A flat patch of protein poses a chemical problem for any binder: water has to be pushed aside, and every polar group that gets buried needs a new partner. The site here lies mostly on the strands and loops of a DUF3558 domain-containing protein from Lentzea, where nonpolar side chains and glycines mingle with charged and polar residues. The binder is a nanobody of 122 residues.

Target sequence: MRITLLAAAFLLAACTSEPEASPQAPAPQTTVEQPPGKGPNCANANSSVVGKALGLRLQGQQETVDKTVTTCTYVGSGMPVEVRFTTNATAASFAKGKPEKAKAIEGFHDEAYEATAGGAETAQHTVAARKGKTQIEVMSPAGVEPSKKLISDLFGRI

Starting nanobody: QVQLQESGGGLVQAGDSLRLSCTTSGSTSSIFAVGWFRQAPGEEREFGASITFFGLEDYADSVKGRFTISRDNAKNTVYLQMNSLKAEDTAVYYCAAYVRRPSGGMGYTRYWGQGTQVTVSS

Backbone model:
């Protein structure tokens, strides 16, 4: 005859009864900002950082990476703004990329230039500088002095 | 080359709505943004709104909350929905296409449409 223990083993349901929640749709991600890692990325040049440095209301950013070139594109104030990082820059490659009408900026990192294009209502300023193997270029309506300040800050962040 | 054609302008009353369209044609593959600008008589052309190819929107403070920009990439068309129009919105409205340089360098060329008149009477 089997002693089938009708086992009062029903006590296992004690107290750990967390209701099994249905899988919930992911909440909209409220992003907690984390410090960006070192290196040439658009997180180090986000729209808030760049906008503040240039005195522009910038929104959104789009990152495009092509080998050693990272380009950040922003929108705001009716004109696109761009920041570009190059990590294999040399004096030769910097000189080759310089527009013919560029004006040198003396005493700014290893070498630098500015170039201006467009009319009064659409003027664009490009400021570029090299420090070691890193090149940073800024194109914006903001002019040369804000762009220089941004470039120096960005060199410190990457 | 890029060509732009605006349409949808006209005469409306204050409080009315109007939708403008900007259709782009030609070498459109390098367009990364389209914007709407406006120019009232005797004034400088001012920014209204813009949208990138990937849908990032920007608005001037004077139109924020009343104007909505959108795009239909399949039709190469950008729309400006203008609600709660005011007399101050009376202007010629221009669309502009922002085209990347072909060499991959920094910068852009901005192509303009011919404009469409919007008149808001009180």
């Amino acid at each position: 005859m089997r002693i089938t223990l009708l086992a009062a083993a029903f006590l296992l349901a004690a107290c750990t009864s967390e209701p099994e929640a249905s899988p919930q749709a992911p909440a909209p991600q409220t992003t907690v900002e984390q410090p960006p890692g070192k290196g040439p990325n658009c997180a180090n040049a986000n729209s808030s950082v760049v906008g503040k440095a240039l005195g522009l209301r910038l929104q959104g950013q789009q990152e495009t990476v092509d080998k050693t070139v990272t380009t950040c594109t922003y929108v705001g104030s009716g004109m696109p703004v761009e920041v570009r990082f190059t990590t294999n820059a040399t004096a030769a490659s910097f000189a080759k990329g310089k527009p013919e009408k560029a004006k040198a900026i003396e005493g700014f990192h290893d070498e630098a230039y500015e170039a201006t294009a467009g009319g009064a209502e659409t003027a664009q300023h490009t400021v570029a500088a090299r420090k070691g193997k890193t090149q940073i270029e800024v194109m914006s309506p903001a002019g040369v002095e804000p762009s220089k300040k941004l470039i120096s800050d960005l060199f410190g962040r990457i | 080359q890029v060509q732009l054609q605006e349409s949808g302008g006209g005469l409306v009353q204050a409080g009315d709505s109007l939708r403008l369209s900007c259709t782009t044609s030609g070498s459109t593959s390098s367009i990364f943004a389209v914007g709407w600008f406006r120019q009232a008589p005797g004034e400088e052309r001012e920014f209204g709104a813009s949208i990138t190819f990937f849908g990032l929107e920007d608005y001037a403070d004077s139109v924020k909350g009343r104007f909505t920009i959108s795009r239909d990439n399949a039709k190469n068309t950008v729309y400006l929905q203008m609600n709660s129009l005011k007399a101050e919105d009376t202007a010629v409205y221009y669309c502009a296409a922002y085209v990347r340089r072909p060499s991959g360098g920094m910068g852009y060329t901005r192509y303009w449409g011919q404009g469409t008149q919007v008149t808001v009477s009180s």

Numbering runs sequentially along each chain and follows no antibody scheme. All structures and outcomes are computed predictions, untested by experiment. Each design is made from, and compared with, the best so far, called the working design.

## Design 1: position 98

Would valine in place of Tyr98, in the binder's CDR3, disrupt binding? No, predicted binding looks undisturbed.

Tyr98 packs against target Pro80 and hydrogen-bonds to the backbone of Gly78. Valine keeps only the packing, while binder Phe32 and Asp58 pick up contacts with target Val75 and Gln59. The hydrogen bond seems dispensable, or else compensated. With no gain, the working design keeps its tyrosine.

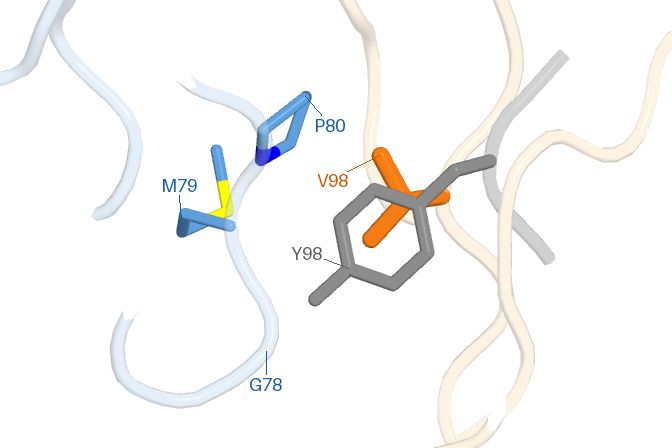
Valine in place of Tyr98 near target Gly78, Met79 and Pro80, with the old side chain gray, the new one orange and the target blue. In every panel, a dashed line is a polar contact in that particular model; only those that persist from model to model count as bonds in the text.

## Design 2: positions 52 and 108

Is binding preserved, improved or reduced with serine in place of Thr52 (CDR2) and arginine in place of Tyr108 (CDR3)? It is predicted to be greatly reduced.

In the working design, Thr52 rests on target Val75, and Tyr108 on Pro80, Gln124 and Met139. The variant has no reliable placement. Removing a methyl group and swapping a ring for a charge could each spoil nonpolar packing, but their effects cannot be separated.

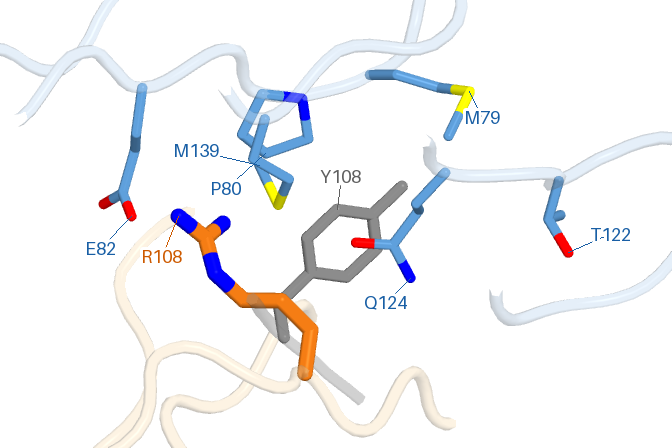
Arginine in place of Tyr108, laid onto the earlier pose near target Pro80, Gln124 and Met139.

## Design 3: positions 100 and 108

Which binds more strongly, the working design or one with glutamine in place of Arg100 and serine in place of Tyr108, both in CDR3? The working design, by a wide predicted margin.

Arg100 forms a salt bridge with target Glu82, which neutral glutamine cannot reproduce, and serine is too small to cover Pro80 and Met139 as the ring does. Either loss might explain why this variant finds no convincing pose.

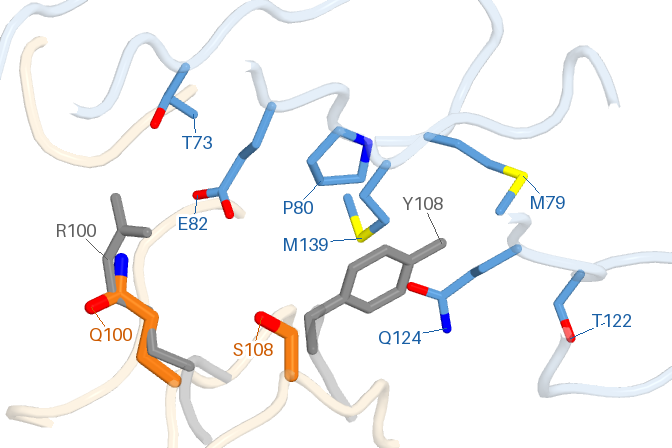
Glutamine in place of Arg100 and serine in place of Tyr108, laid onto the earlier pose near target Pro80, Glu82 and Met139.

## Design 4: position 106

Would glutamine in place of Met106, in CDR3, make the binder better? Probably not; the prediction is far worse.

Met106 lies across the target's strands, touching Glu82, Arg84, Glu137, Val138 and Met139. Glutamine has similar reach, yet its placement is uncertain. Methionine probably packs on the hydrocarbon stems of those charged residues, where an amide would shed water without finding good partners.

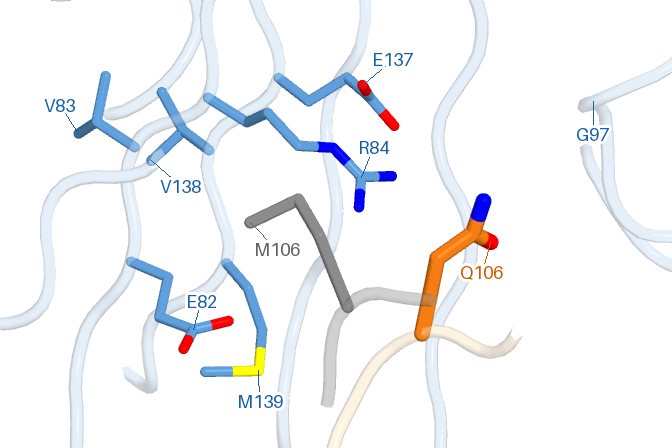
Glutamine in place of Met106, laid onto the earlier pose near target Glu82, Arg84, Glu137 and Met139.

## Design 5: position 106

Would tyrosine in place of Met106 disrupt binding? Yes, predicted binding is weaker.

Again no dependable pose emerges. Tyrosine offers ample nonpolar surface, but its rigid ring may not follow the contour between target Glu82, Arg84 and Met139. Taken with glutamine, this suggests a need for both nonpolar character and a slim, flexible shape. Met106 stays.

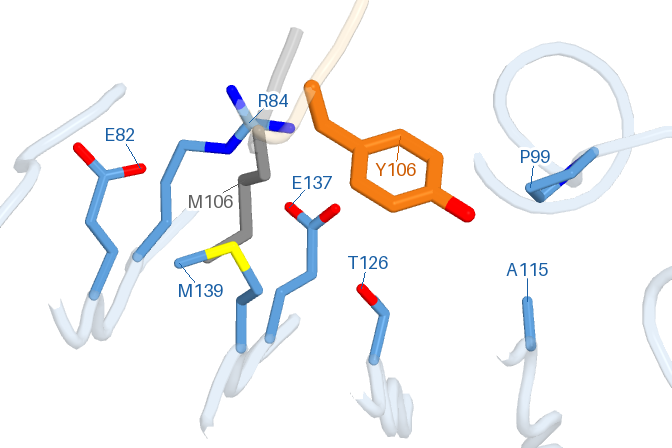
Tyrosine in place of Met106, laid onto the earlier pose near target Glu82, Arg84, Glu137 and Met139.

## Design 6: positions 32 and 108

Does binding hold, rise or fall with asparagine in place of both Phe32 (CDR1) and Tyr108? It falls in the prediction.

Phe32 covers target Thr73 and Pro80, whereas Asn32 only grazes Glu82. Asn108 retains just the Met139 contact. The binder shifts: its Phe54 meets target Thr64, and its Asp58 gains hydrogen bonds to the Gly76 and Gly78 backbones, while Tyr98 loses its bond to Gly78. The new contacts apparently cannot repay the loss of both rings from Pro80.

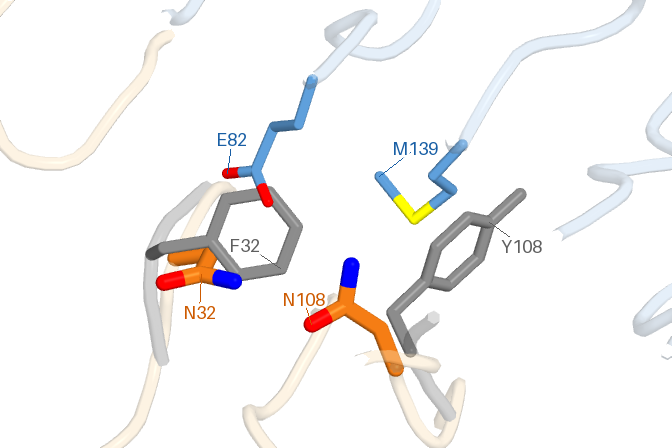
Asparagine in place of Phe32 and Tyr108 near target Glu82 and Met139, with the old binder laid onto the new pose.

## Design 7: positions 32 and 56

How does a design with tyrosine in place of Phe32 and serine in place of Leu56 (CDR2) rank against the working design? The working design is predicted to bind far more strongly.

The variant cannot be placed with confidence. An added hydroxyl might crowd the spot where Phe32 meets target Thr73 and Pro80, and serine lacks the bulk that Leu56 sets against Gly60. Neither mutation can be blamed individually.

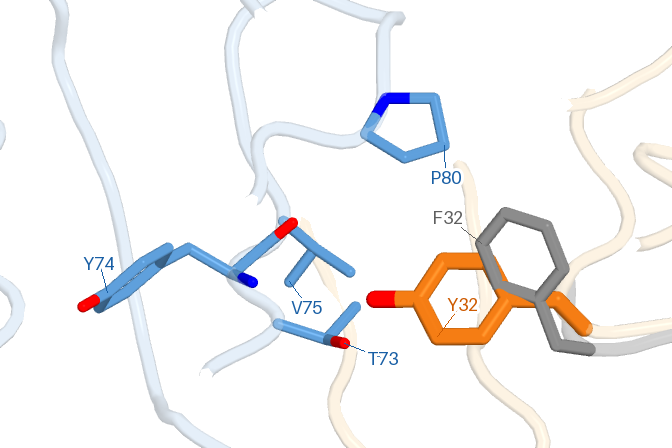
Tyrosine in place of Phe32, laid onto the earlier pose near target Thr73, Val75 and Pro80.

## Design 8: positions 53 and 108

Would asparagine in place of Phe53 (CDR2), with phenylalanine in place of Tyr108, make a better binder? Probably, yes; predicted binding improves.

Phe53 has no consistent target contact, and Asn53 merely brushes Gln62. Phe108 keeps Pro80 and Met139, leaves Gln124, and reaches Thr73 and Glu82, while binder Phe32 gains target Val75. Without its hydroxyl the ring may sit more snugly, although the credit belongs to the pair. Both mutations enter the working design.

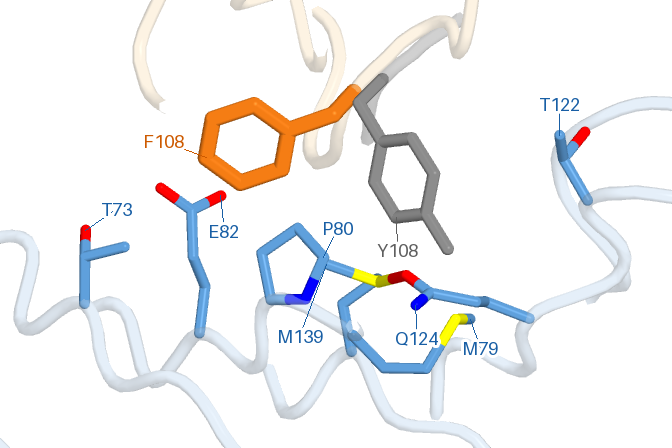
Phenylalanine in place of Tyr108 near target Thr73, Pro80, Glu82 and Met139.

## Design 9: positions 56 and 107

Would glutamine in place of Leu56 and asparagine in place of Gly107 (CDR3) disrupt binding? Yes, binding is expected to weaken.

Leu56 now packs on target Gln59, and glutamine does likewise. The clearer change is at Gly107, whose backbone hydrogen bond to target Glu82 gives way to glancing contacts with Ala117, Gln124, Thr126 and Met139. That lost bond is a plausible cause, though Gln56 may contribute.

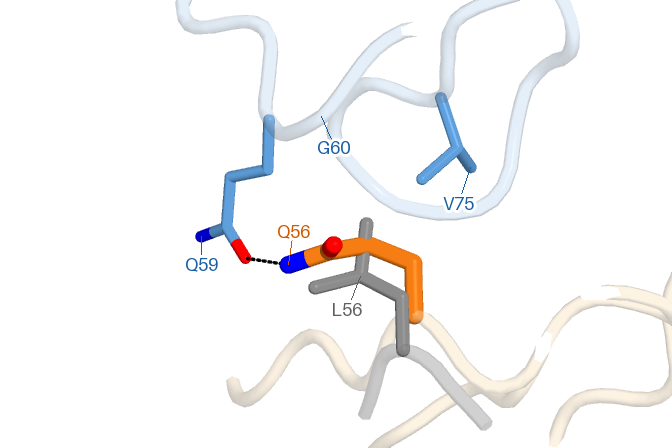
Glutamine in place of Leu56 near target Gln59, Gly60 and Val75.

## Design 10: position 107

Is binding preserved, improved or reduced by tyrosine in place of Gly107 alone? Reduced, according to the prediction.

The ring finds new packing on target Pro99, Ala117 and Thr126, but the pose moves and the backbone bond to Glu82 disappears. Both replacements for Gly107 lose this bond, suggesting that glycine lets the loop lie close to the target strand. Gly107 is retained.

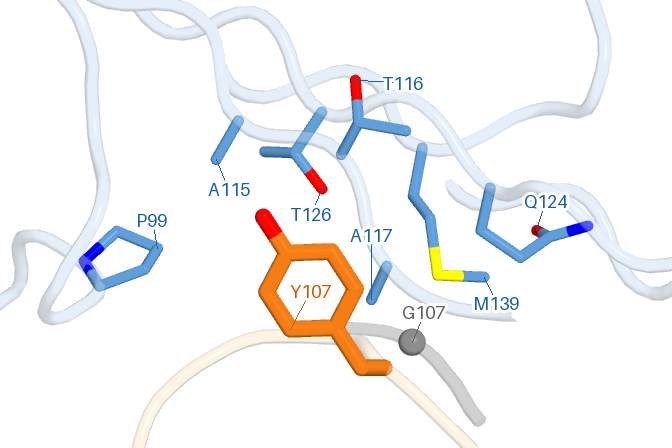
Tyrosine in place of Gly107 near target Pro99, Ala117 and Thr126.

## Design 11: position 57

Which binds more strongly, the working design or one with threonine in place of Glu57, in CDR2? Neither; the predictions look equivalent.

Both side chains only skim target Gln59, so little is at stake. A salt bridge appears between binder Asp61 and target Arg57 without evident benefit, and the mutation is not adopted.

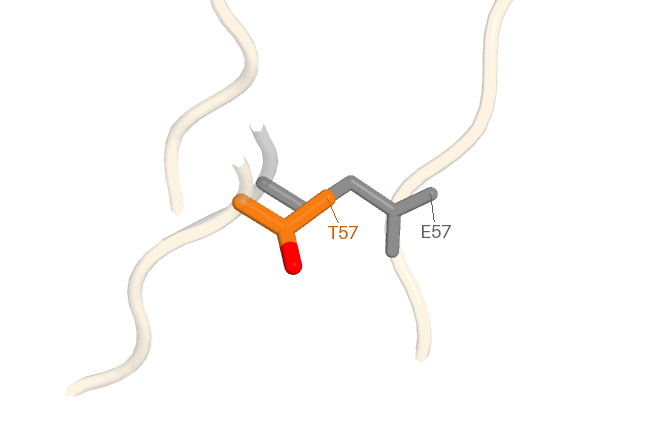
Threonine in place of Glu57, with no target residue close enough to be drawn.

## Design 12: position 53

Would aspartate in place of Asn53 make the binder better? Probably not; predicted binding looks unchanged.

Asparagine's faint contact with target Gln62 fades with aspartate. The new charge presumably stays in water, where it costs and earns little. Asn53 remains.

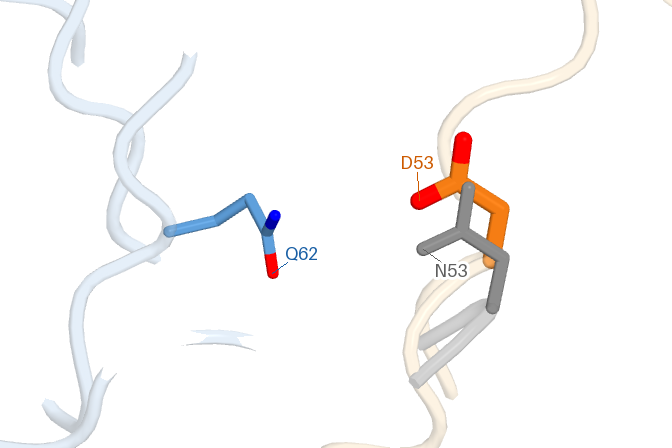
Aspartate in place of Asn53 near target Gln62.

## Design 13: position 54

Would threonine in place of Phe54, in CDR2, disrupt binding? No, modelled binding is about the same.

Threonine packs on target Gln62 as phenylalanine does, so this polar neighbor seems not to require a ring. Binder Lys64 also ceases to sit near the like charge of target Arg57, with no net gain. The working design is unchanged.

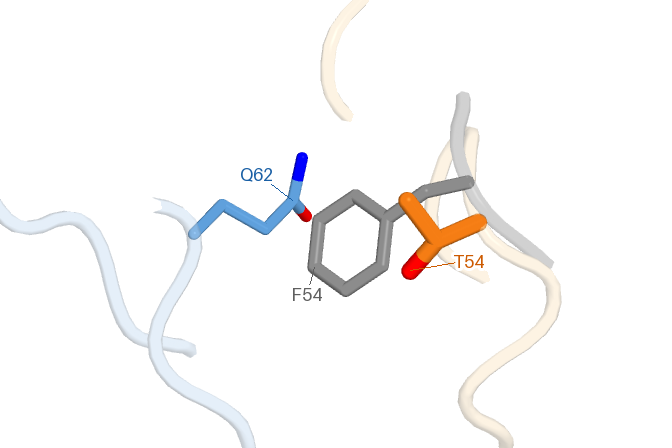
Threonine in place of Phe54 near target Gln62.

## Design 14: positions 54 and 58

Is binding preserved, improved or reduced with asparagine in place of Phe54 and glutamate in place of Asp58, both in CDR2? The prediction is that it improves.

Asn54 keeps the packing on target Gln62 and adds a hydrogen bond, and binder Asn53 now bonds to Gln62 too. Amides pair well because each can donate and accept.

Asp58 hydrogen-bonds to target Gln59 and the Ser77 backbone. The longer glutamate gives up Gln59, packs on Gly76 and Ser77, and bonds to the backbones of Ser77 and Gly78, whose NH groups could cradle a carboxylate. Either mutation might drive the gain, and both are carried forward.

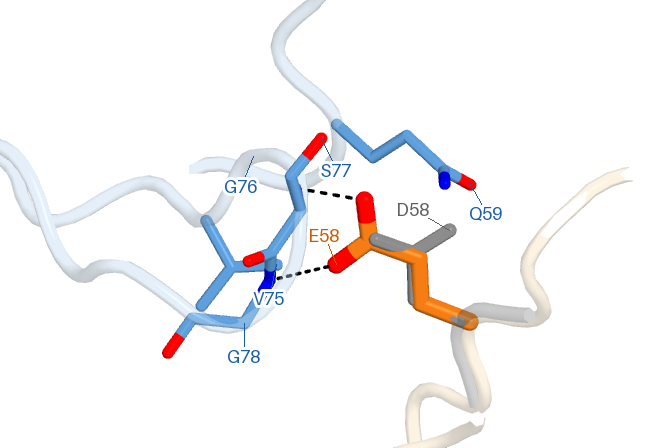
Glutamate in place of Asp58 near target Gln59, Gly76, Ser77 and Gly78.

## Design 15: position 33

Rank valine in place of Ala33, in CDR1, against the working design: which binds more strongly? The variant appears stronger in the prediction.

Ala33 makes no lasting target contact, while valine lightly touches Val75, Gly78 and Pro80. Binder Phe37, in the framework, gains packing on target Gly78, as Tyr98 loses both its packing and its hydrogen bond there. Valine may fill a small gap, though such light contacts explain the gain only in part. The mutation is kept.

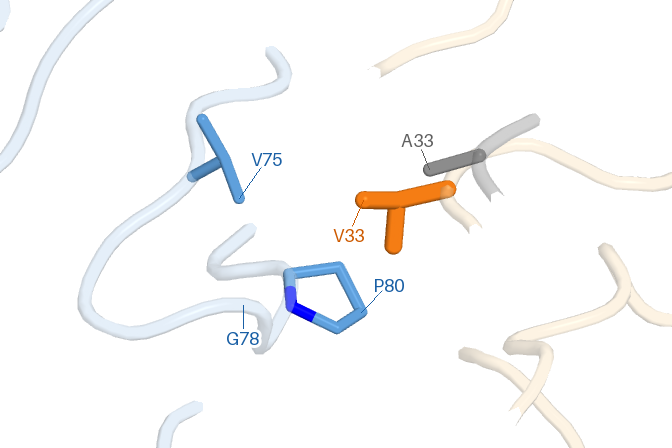
Valine in place of Ala33 near target Val75, Gly78 and Pro80.

## The resulting nanobody

The best design overall carries Val33, Asn53, Asn54, Glu58 and Phe108. It is predicted to bind far better than the starting nanobody, with a confidently modelled interface.

Final sequence: QVQLQESGGGLVQAGDSLRLSCTTSGSTSSIFVVGWFRQAPGEEREFGASITNNGLEEYADSVKGRFTISRDNAKNTVYLQMNSLKAEDTAVYYCAAYVRRPSGGMGFTRYWGQGTQVTVSS

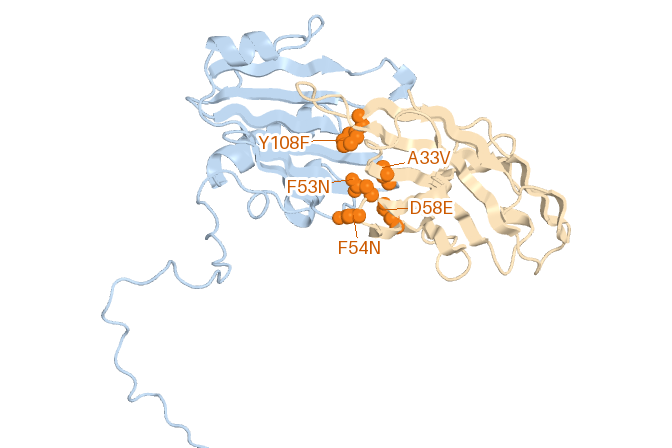
The final complex, with the target pale blue, the binder pale orange and the side chains that differ from the start as orange spheres.

## What this target asks of a binder

The predictions favor nonpolar cover around target Pro80, supplied by rings at binder positions 32 and 108, with Tyr98 and a small branched side chain at 33 alongside. Binder Thr52 rests on target Val75, and framework Phe37 and Phe47 lie against the Ser77–Gly78 loop. Across the strands, the predictions favor flexible methionine at 106, glycine at 107 and Arg100 paired with target Glu82, although that arginine is never tested alone. In CDR2, they favor the combination of amides at 53 and 54, facing target Gln62, and glutamate at 58, reaching the loop's backbone.

The changes to avoid are an amide or a bulky ring at 106, a large side chain at 107 and, on the evidence of paired mutations, small polar or charged replacements for the rings over Pro80. Extra contacts alone are a poor guide, since a design can gain several and still be predicted to bind less well.